Mutating a helical minibinder against a bacterial minor tail protein

Target, a minor tail protein: MATYNKYDQTIADVFNKKHDFSADTFKYALTNTLPSVADNTLAEVSEIAAGNGYTAGGTQVSITSSTQTGGTLSVVPTADVVFTASGGSIGPFQYVAFYNSTPAGGLTVSYFDRGSPVTLLDTETFTVDVQATLFTAS

Starting binder, 83 residues: SPPLSPSELRERFQYAQRALMDMQLFRRRARLMARAAAEQSRGGAAARSPEEREREREREREQDQRQDQQDQQEIQQLLREHQ

A model of the two together, with the target as the first chain:
């Protein structure tokens, strides 16, 4: 079952202002090891080996700005997140760890369990399919 | 360490509420990444019906709501512990 899971320390870290979601650099790191909710740092995540297009520490997540004008809200999600396998395979991985890379050592926030492992073969890309959701509210 | 003053606790609570709203956006992006990886492992299996996609979206919203409620409860517990 695909699930979103919070680490035990996450809300205490939010309460203590260790995550600035508007300014800090957040990343997705890939692992095939079931995360423990007691893990607090990137080192504890057991990230997949770097190489073949996967960078140690994973890929930065971009936030799309929203704009409100005259009571109309417009939201334009814009970023494709792409992992590209090159010169070999990336994976297997089953879990996506979301973490704040700005604090030293990296502080974990959550992880997502996709339900099964996957391996990207050479030249394959893992692209988040951007279904732009534009809505207006007045 | 000394307990937080009432104004410091209020500031922490307001900050935490804003940060929880921002975390919902990041959770949606994590789901998109995991969904794309699942589609690759299916190897181009049959497309889901519109009804199946709508049920999946509803389950995702319910999961987000449960997580937000749990996060709010934990913030309230931290506030009590620091008074």
């Amino acid at each position: 079952m695909a699930t979103y899971n919070k680490y035990d320390q996450t809300i205490a870290d939010v309460f203590n202002k260790k995550h600035d979601f508007s300014a800090d650099t957040f990343k997705y790191a890939l692992t095939n090891t079931l995360p423990s909710v007691a893990d607090n740092t990137l080192a504890e995540v057991s990230e997949i080996a770097a190489g073949n297009g996967y960078t140690a520490g994973g890929t930065q997540v971009s936030i799309t700005s929203s704009t409100q004008t005259g009571g109309t809200l417009s939201v334009v999600p814009t970023a494709d997140v792409v992992f590209t396998a090159s010169g070999g395979s990336i994976g297997p991985f089953q879990y996506v760890a979301f973490y704040n890379s700005t604090p030293a050592g990296g502080l974990t926030v959550s992880y997502f369990d996709r339900g099964s492992p996957v391996t990207l073969l050479d030249t394959e890309t893992f692209t988040v399919d951007v279904q732009a959701t534009l809505f207006t509210a007045s | 360490s000394p307990p937080l003053s009432p104004s410091e606790l209020r500031e922490r609570f307001q900050y935490a509420q804003r940060a929880l709203m921002d975390m919902q956006l990041f959770r949606r992006r994590a789901r998109l990444m995991a969904r794309a990886a699942a589609e690759q492992s299916r190897g181009g299996a049959a497309a889901r019906s519109p009804e199946e996609r709508e049920r999946e979206r509803e389950r995702e919203r319910e999961q987000d709501q449960r997580q937000d409620q749990q996060d709010q409860q934990e913030i309230q517990q931290l506030l009590r512990e620091h008074q």

The site is rich in aromatic and other nonpolar side chains. Binder helix 1 runs from target Lys17 past Phe21, Tyr28 and Phe98 to Phe112 and Phe126, while helix 2 covers target Tyr4, Lys6, Ile11 and Phe15. All structures and binding outcomes here are computed, not measured. Each trial mutates the current lead, initially the starting binder, and is judged against it.

1. What impact does R29T/R31F have on binding strength? Prediction: It decreases sharply. In the lead's helix 1, Arg29 hydrogen-bonds to the backbone of target Ser62 and rests on Ile63, while binder Arg31 lies against target Phe112. Threonine may be too short to keep that bond, but the variant has no reliable pose to confirm it. The lead stays.

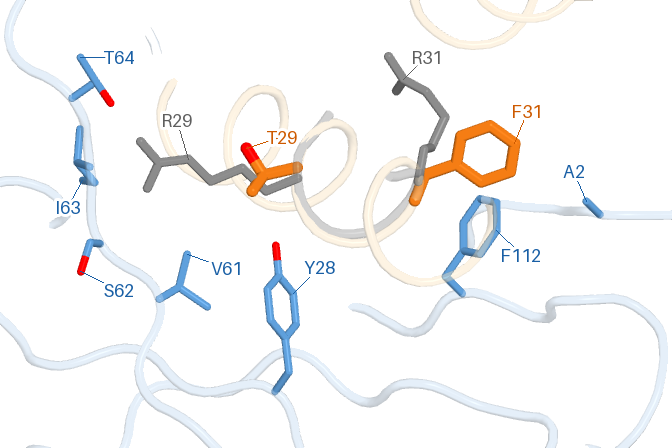
R29T/R31F laid onto the lead's pose, with old side chains gray, new ones orange, and target residues, including Ser62, Ile63 and Phe112, blue. Each close-up shows one of several predicted models, with close polar atoms joined by dashes; the text goes by what most predictions agree on, which may be fewer bonds.

2. How would R27M/L32P change the interaction? Prediction: It would weaken it greatly, so the lead stands. Binder Arg27 contacts target Tyr4, and binder Leu32 only grazes target Val128 and Asp129. The new contacts are uncertain, but proline lacks a backbone hydrogen-bond donor and may disrupt helix 1.

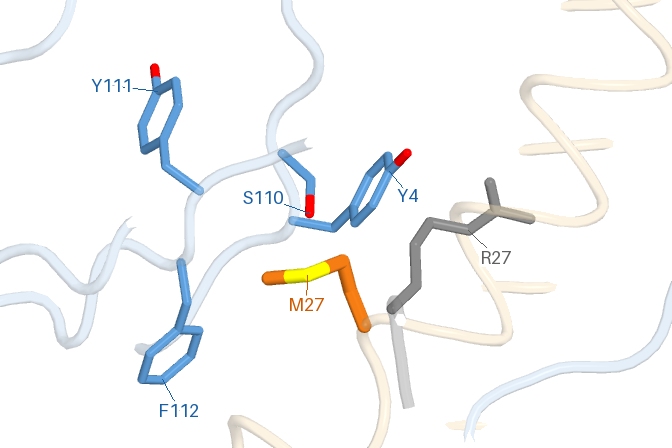
R27M beside target Tyr4 and Phe112.

3. If I introduce A19S/F26I/A30L, does binding go down? Prediction: Yes, it drops steeply. Binder Ala19 touches target Phe21, binder Ala30 touches target Tyr28, and binder Phe26 sits among target Phe21, Val61, Ile63 and Phe98. Reshaping this much of helix 1 may spoil the fit, though no single mutation can be blamed. The variant is set aside.

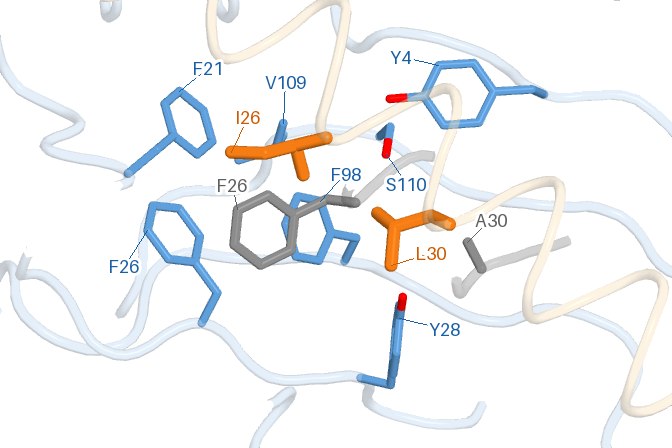
F26I/A30L overlaid on the lead's pose, near target Phe21, Tyr28 and Phe98.

4. Is F26I/R31V the better binder? Prediction: No, it is far worse, and the lead holds. Smaller, branched side chains replace the binder's Phe26 ring and the Arg31 that leans on target Phe112. Packing may be lost with nothing to compensate, but the variant cannot be placed with confidence.

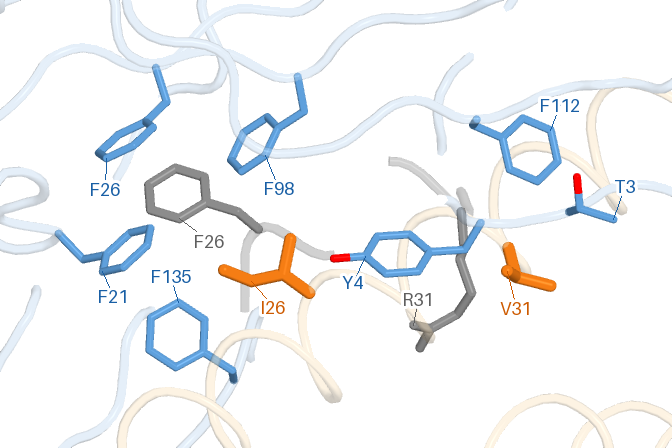
F26I/R31V with target Phe21, Phe98 and Phe112.

5. Does M23I/L78Y compromise binding? Prediction: Yes, severely. Binder Met23 in helix 1 meets target Thr10 and Phe21; binder Leu78 in helix 2 meets target Ile11, Ala12 and Phe15. A stiffer isoleucine or bulkier tyrosine may fit these spots poorly. Neither is kept.

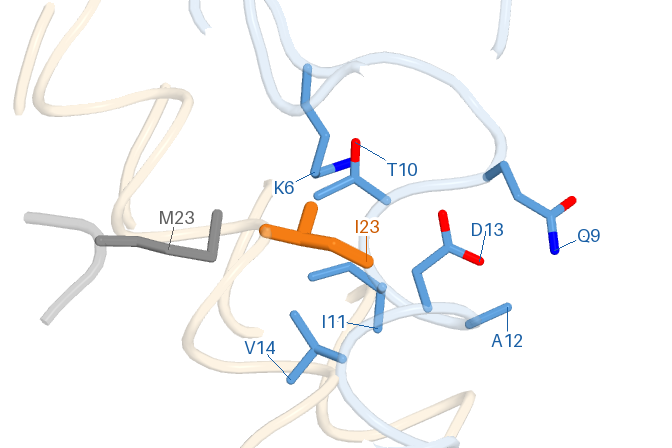
M23I superimposed on the lead's pose, near target Thr10 and Ile11.

6. In what direction, if any, would E74N/L78I move binding? Prediction: Far downward, leaving the lead in place. In helix 2, Glu74 forms a salt bridge with target Lys6, which neutral asparagine cannot do. Isoleucine at binder position 78 branches nearer the backbone than leucine and may also disturb packing against target Ile11 and Phe15.

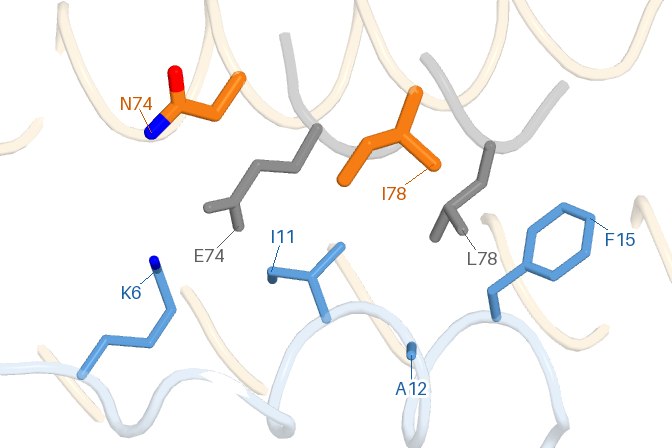
E74N/L78I on the lead's pose, with target Lys6, Ile11 and Phe15.

7. What does Y15H/F26E/Q40R do to binding strength? Prediction: It decreases greatly, and the lead remains. Binder Tyr15 rests on target Lys17 and hydrogen-bonds to the His19 backbone, while binder Gln40 hardly reaches the target. Burying glutamate's charge in the nonpolar surroundings of binder position 26 is a plausible cause, though not an isolated one.

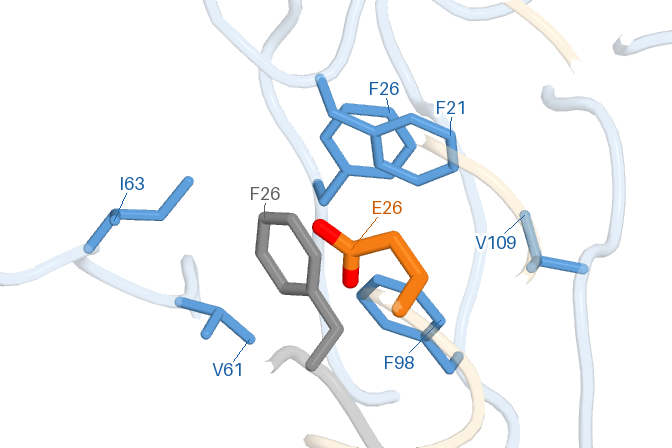
F26E laid onto the lead's pose, among target Phe21, Val61, Ile63 and Phe98.

8. How would Y15M/A37D/D71K alter the interaction? Prediction: It would weaken it drastically. Asp71 in helix 2 pairs with target Lys6, so lysine there could turn attraction into repulsion. The binder also gives up its Tyr15 ring and adds charge where its Ala37 touches target Phe126. The lead is unchanged.

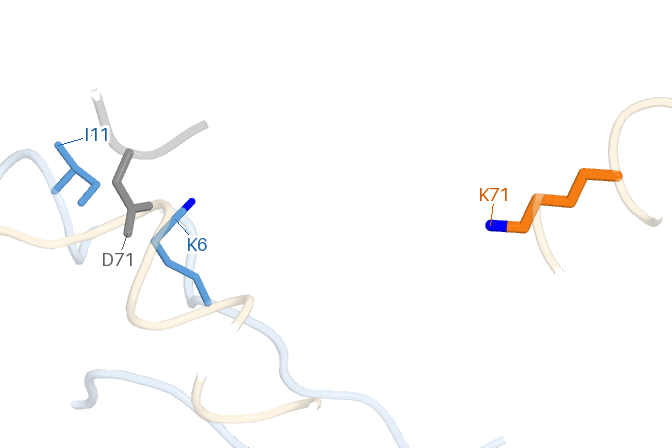
D71K on the lead's pose, beside target Lys6 and Ile11.

9. If I make Y15F/L25M, does binding fall? Prediction: Yes, a long way, so neither is adopted. Phenylalanine lacks the hydroxyl of binder Tyr15, probably costing the hydrogen bond to target His19. Methionine may also sit less snugly on target Ile63 than binder Leu25 does. Whether this accounts for so large a drop is unclear.

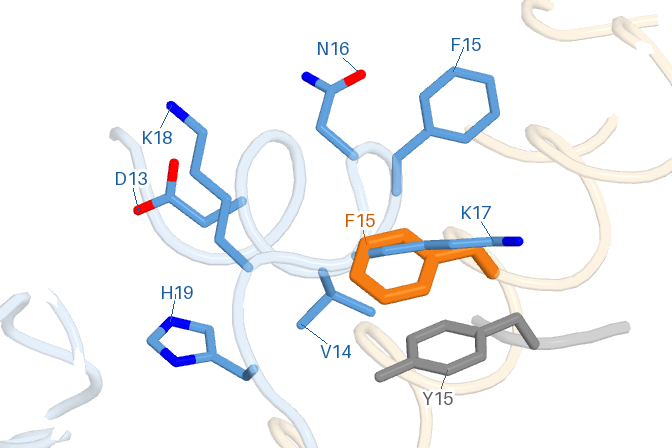
Y15F overlaid on the lead's pose, near target Lys17 and His19.

10. Is F26I/A37E expected to bind better? Prediction: No, much worse. The mutations replace the helix 1 ring that meets target Phe21 and Phe98, and the alanine against target Phe126. No dependable pose emerges, so the contacts leave the cause open. The lead carries on.

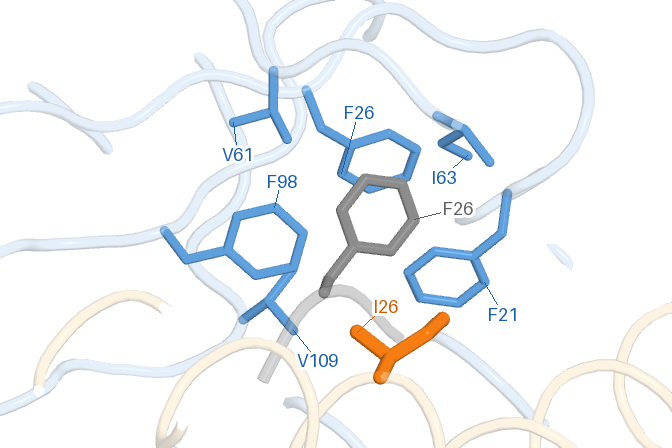
F26I on the lead's pose, with target Phe21, Ile63 and Phe98.

11. Is binding compromised by R12K/A19M? Prediction: Yes, heavily, and both are dropped. In helix 1, Arg12 lies on target Phe15 and hydrogen-bonds to Asn16, an arrangement lysine may not reproduce. Methionine could also be crowded where the binder's small Ala19 faces target Phe21.

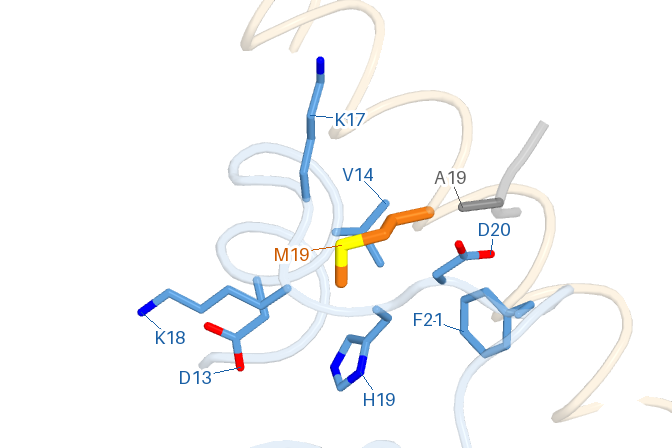
A19M superimposed on the lead's pose, near target Val14 and Phe21.

12. Which way, if any, would L4H/R27W/L79N move binding? Prediction: Sharply downward. Leu4, in a binder loop, only brushes target Phe15, but Leu79 in helix 2 packs against it, and polar asparagine probably covers that ring poorly. Tryptophan at binder position 27 may also crowd target Tyr4. The lead stays.

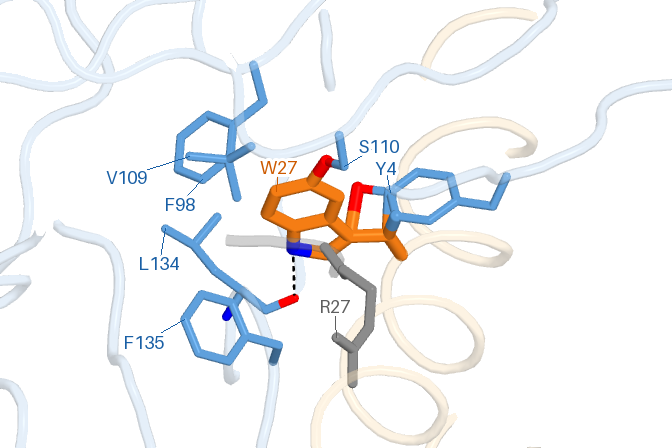
R27W with target Tyr4, Phe98 and Val109.

13. What is the impact of R12D/A19L/M33F on binding strength? Prediction: A large decrease, so the lead holds. Binder Met33 nestles among target Tyr28, Val96, Phe126 and Val128, where a rigid ring may not fit. Losing the binder's long Arg12 or enlarging its Ala19 could matter just as much.

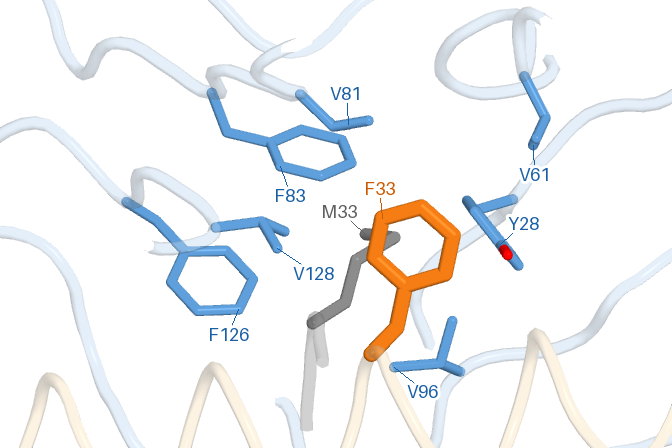
M33F on the lead's pose, among target Tyr28, Val96, Phe126 and Val128.

14. How would F26Y/L79I change the interaction? Prediction: It would weaken it greatly. Tyrosine brings a hydroxyl into the nonpolar patch around binder position 26, where it may find no partner. Isoleucine may also shift the contact between helix 2 and target Phe15. Neither goes forward.

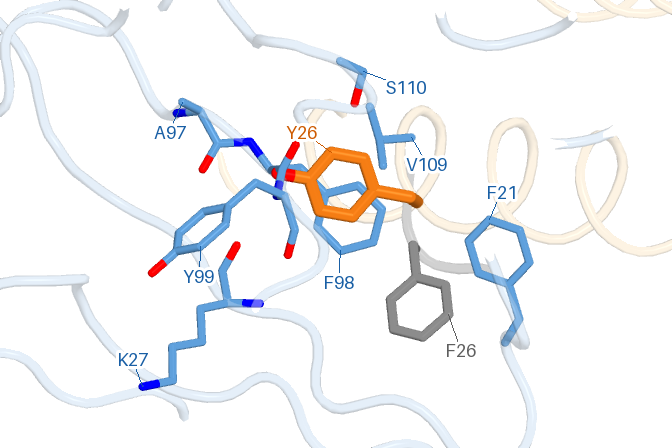
F26Y overlaid on the lead's pose, near target Phe21 and Phe98.

15. If I introduce E11Y/F26S/A36D, does binding go down? Prediction: Yes, it plunges, and the lead stands. Tyrosine cannot replace binder Glu11's salt bridge to target Lys17, and serine offers little of binder Phe26's nonpolar surface. Either loss could contribute, as could new charge where binder Ala36 skims target Thr127 and Val128.

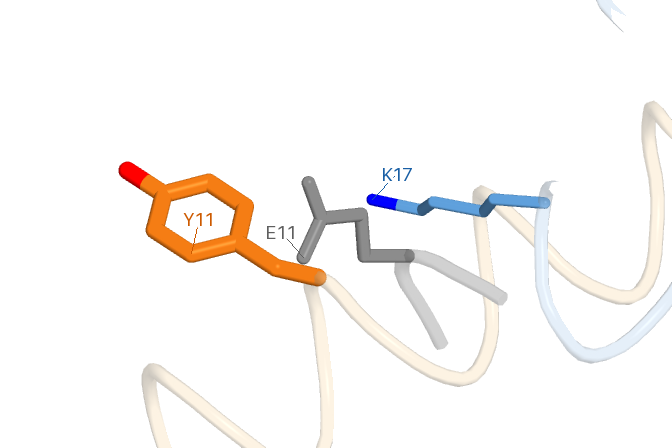
E11Y on the lead's pose, beside target Lys17.

16. Is D22Y/A30L the better binder? Prediction: Yes, far better. In helix 1, Ala30 touches only target Tyr28, whereas Leu30 also reaches target Tyr4, Val96 and Phe112, apparently filling a nonpolar hollow. Binder Tyr22 keeps Asp22's contact with target Phe21 but presents a ring instead of a charge. Neither earns sole credit, and trial 3 shows that Leu30 does not guarantee a predicted gain. This variant becomes the current lead.

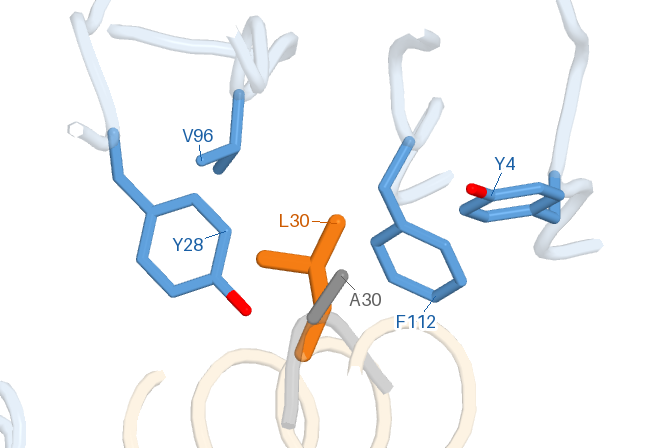
A30L among target Tyr4, Tyr28, Val96 and Phe112.

17. Does Y15H/F26I/A37E compromise binding? Prediction: It doesn't; it strengthens it, and all three join the current lead. Binder His15 keeps tyrosine's contacts with target Lys17 and His19 and adds a hydrogen bond to the Val14 backbone. Binder Ile26 trades target Phe21, Val61 and Ile63 for Tyr28 while retaining Phe98. Binder Glu37 stays on target Phe126 and gains a salt bridge to Arg114. Elsewhere, binder Arg18, Met21 and Tyr22 pick up target Leu73, Ala137 and Val75, respectively, and binder Arg31 leaves target Phe112. Since F26I/A37E fares badly in trial 10, its effect probably depends on the accompanying His15, Tyr22 or Leu30 in the binder.

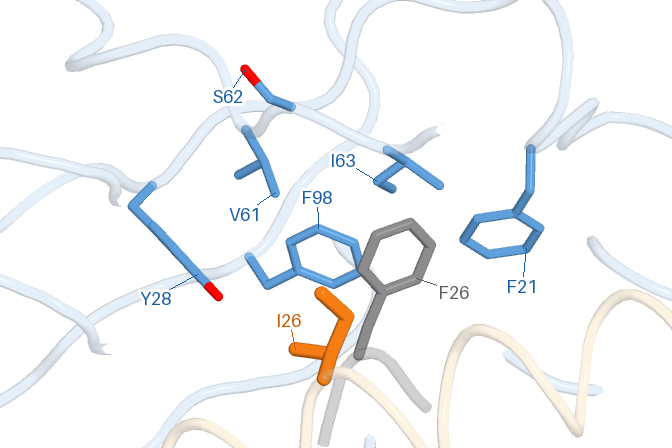
F26I with target Phe21, Tyr28, Ile63 and Phe98.

18. In what direction, if any, would R12K/R27I/L30I move binding? Prediction: Steeply downward, so the lead is retained. Binder Arg12 hydrogen-bonds to the backbone of target Phe15 and sits near the like-charged Lys17, a repulsion lysine would not remove. Binder Arg27 rests on target Tyr4, and binder Leu30 on target Tyr4, Tyr28, Phe112 and Val128. The isoleucines may suit this aromatic cluster and the helix less well, but their contacts cannot be reliably modelled.

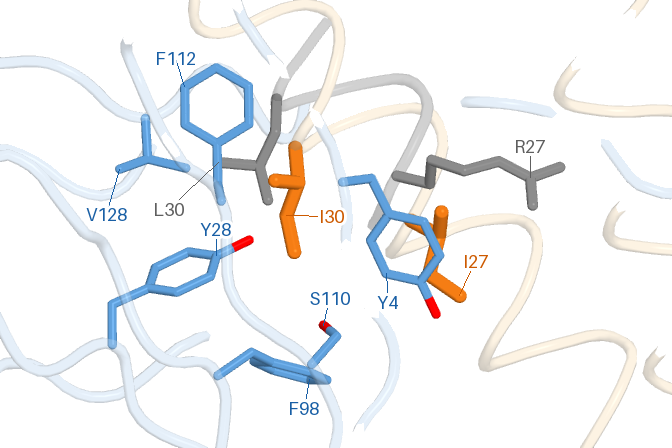
R27I/L30I near target Tyr4, Tyr28, Phe112 and Val128.

The best design overall comes from trial 17. It carries Y15H/D22Y/F26I/A30L/A37E, has a confidently modelled interface, and is predicted to bind far better than the start.

Final binder: SPPLSPSELRERFQHAQRALMYMQLIRRRLRLMARAEAEQSRGGAAARSPEEREREREREREQDQRQDQQDQQEIQQLLREHQ

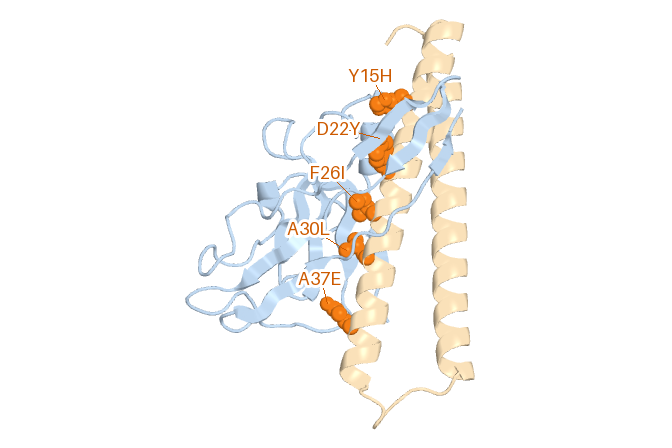
The final complex, with the target pale blue, the binder pale orange and the side chains of Y15H/D22Y/F26I/A30L/A37E as orange spheres.

What does this target want from a binder? The predictions favor a nonpolar face on helix 1: Tyr22 and Met23 against target Phe21, then binder Ile26, Leu30 and Met33 across target Tyr28, Phe98, Phe112 and Phe126. They favor polar partners at either end, with binder Glu11 and Glu37 pairing with target Lys17 and Arg114, and binder His15 bonding to the target backbone. On helix 2, they favor acidic Asp71 opposite target Lys6, and the binder's aliphatic Ile75, Leu78 and Leu79 over target Ile11 and Phe15.

The predictions disfavor combinations that put polar groups at binder positions 26 or 79, bulk at 19, proline within helix 1 or positive charge at 71, as well as those replacing binder Arg12 or Arg27. Every trial changes several residues, so these preferences are inferences, and a mutation that fares poorly in one setting can belong to a better design in another.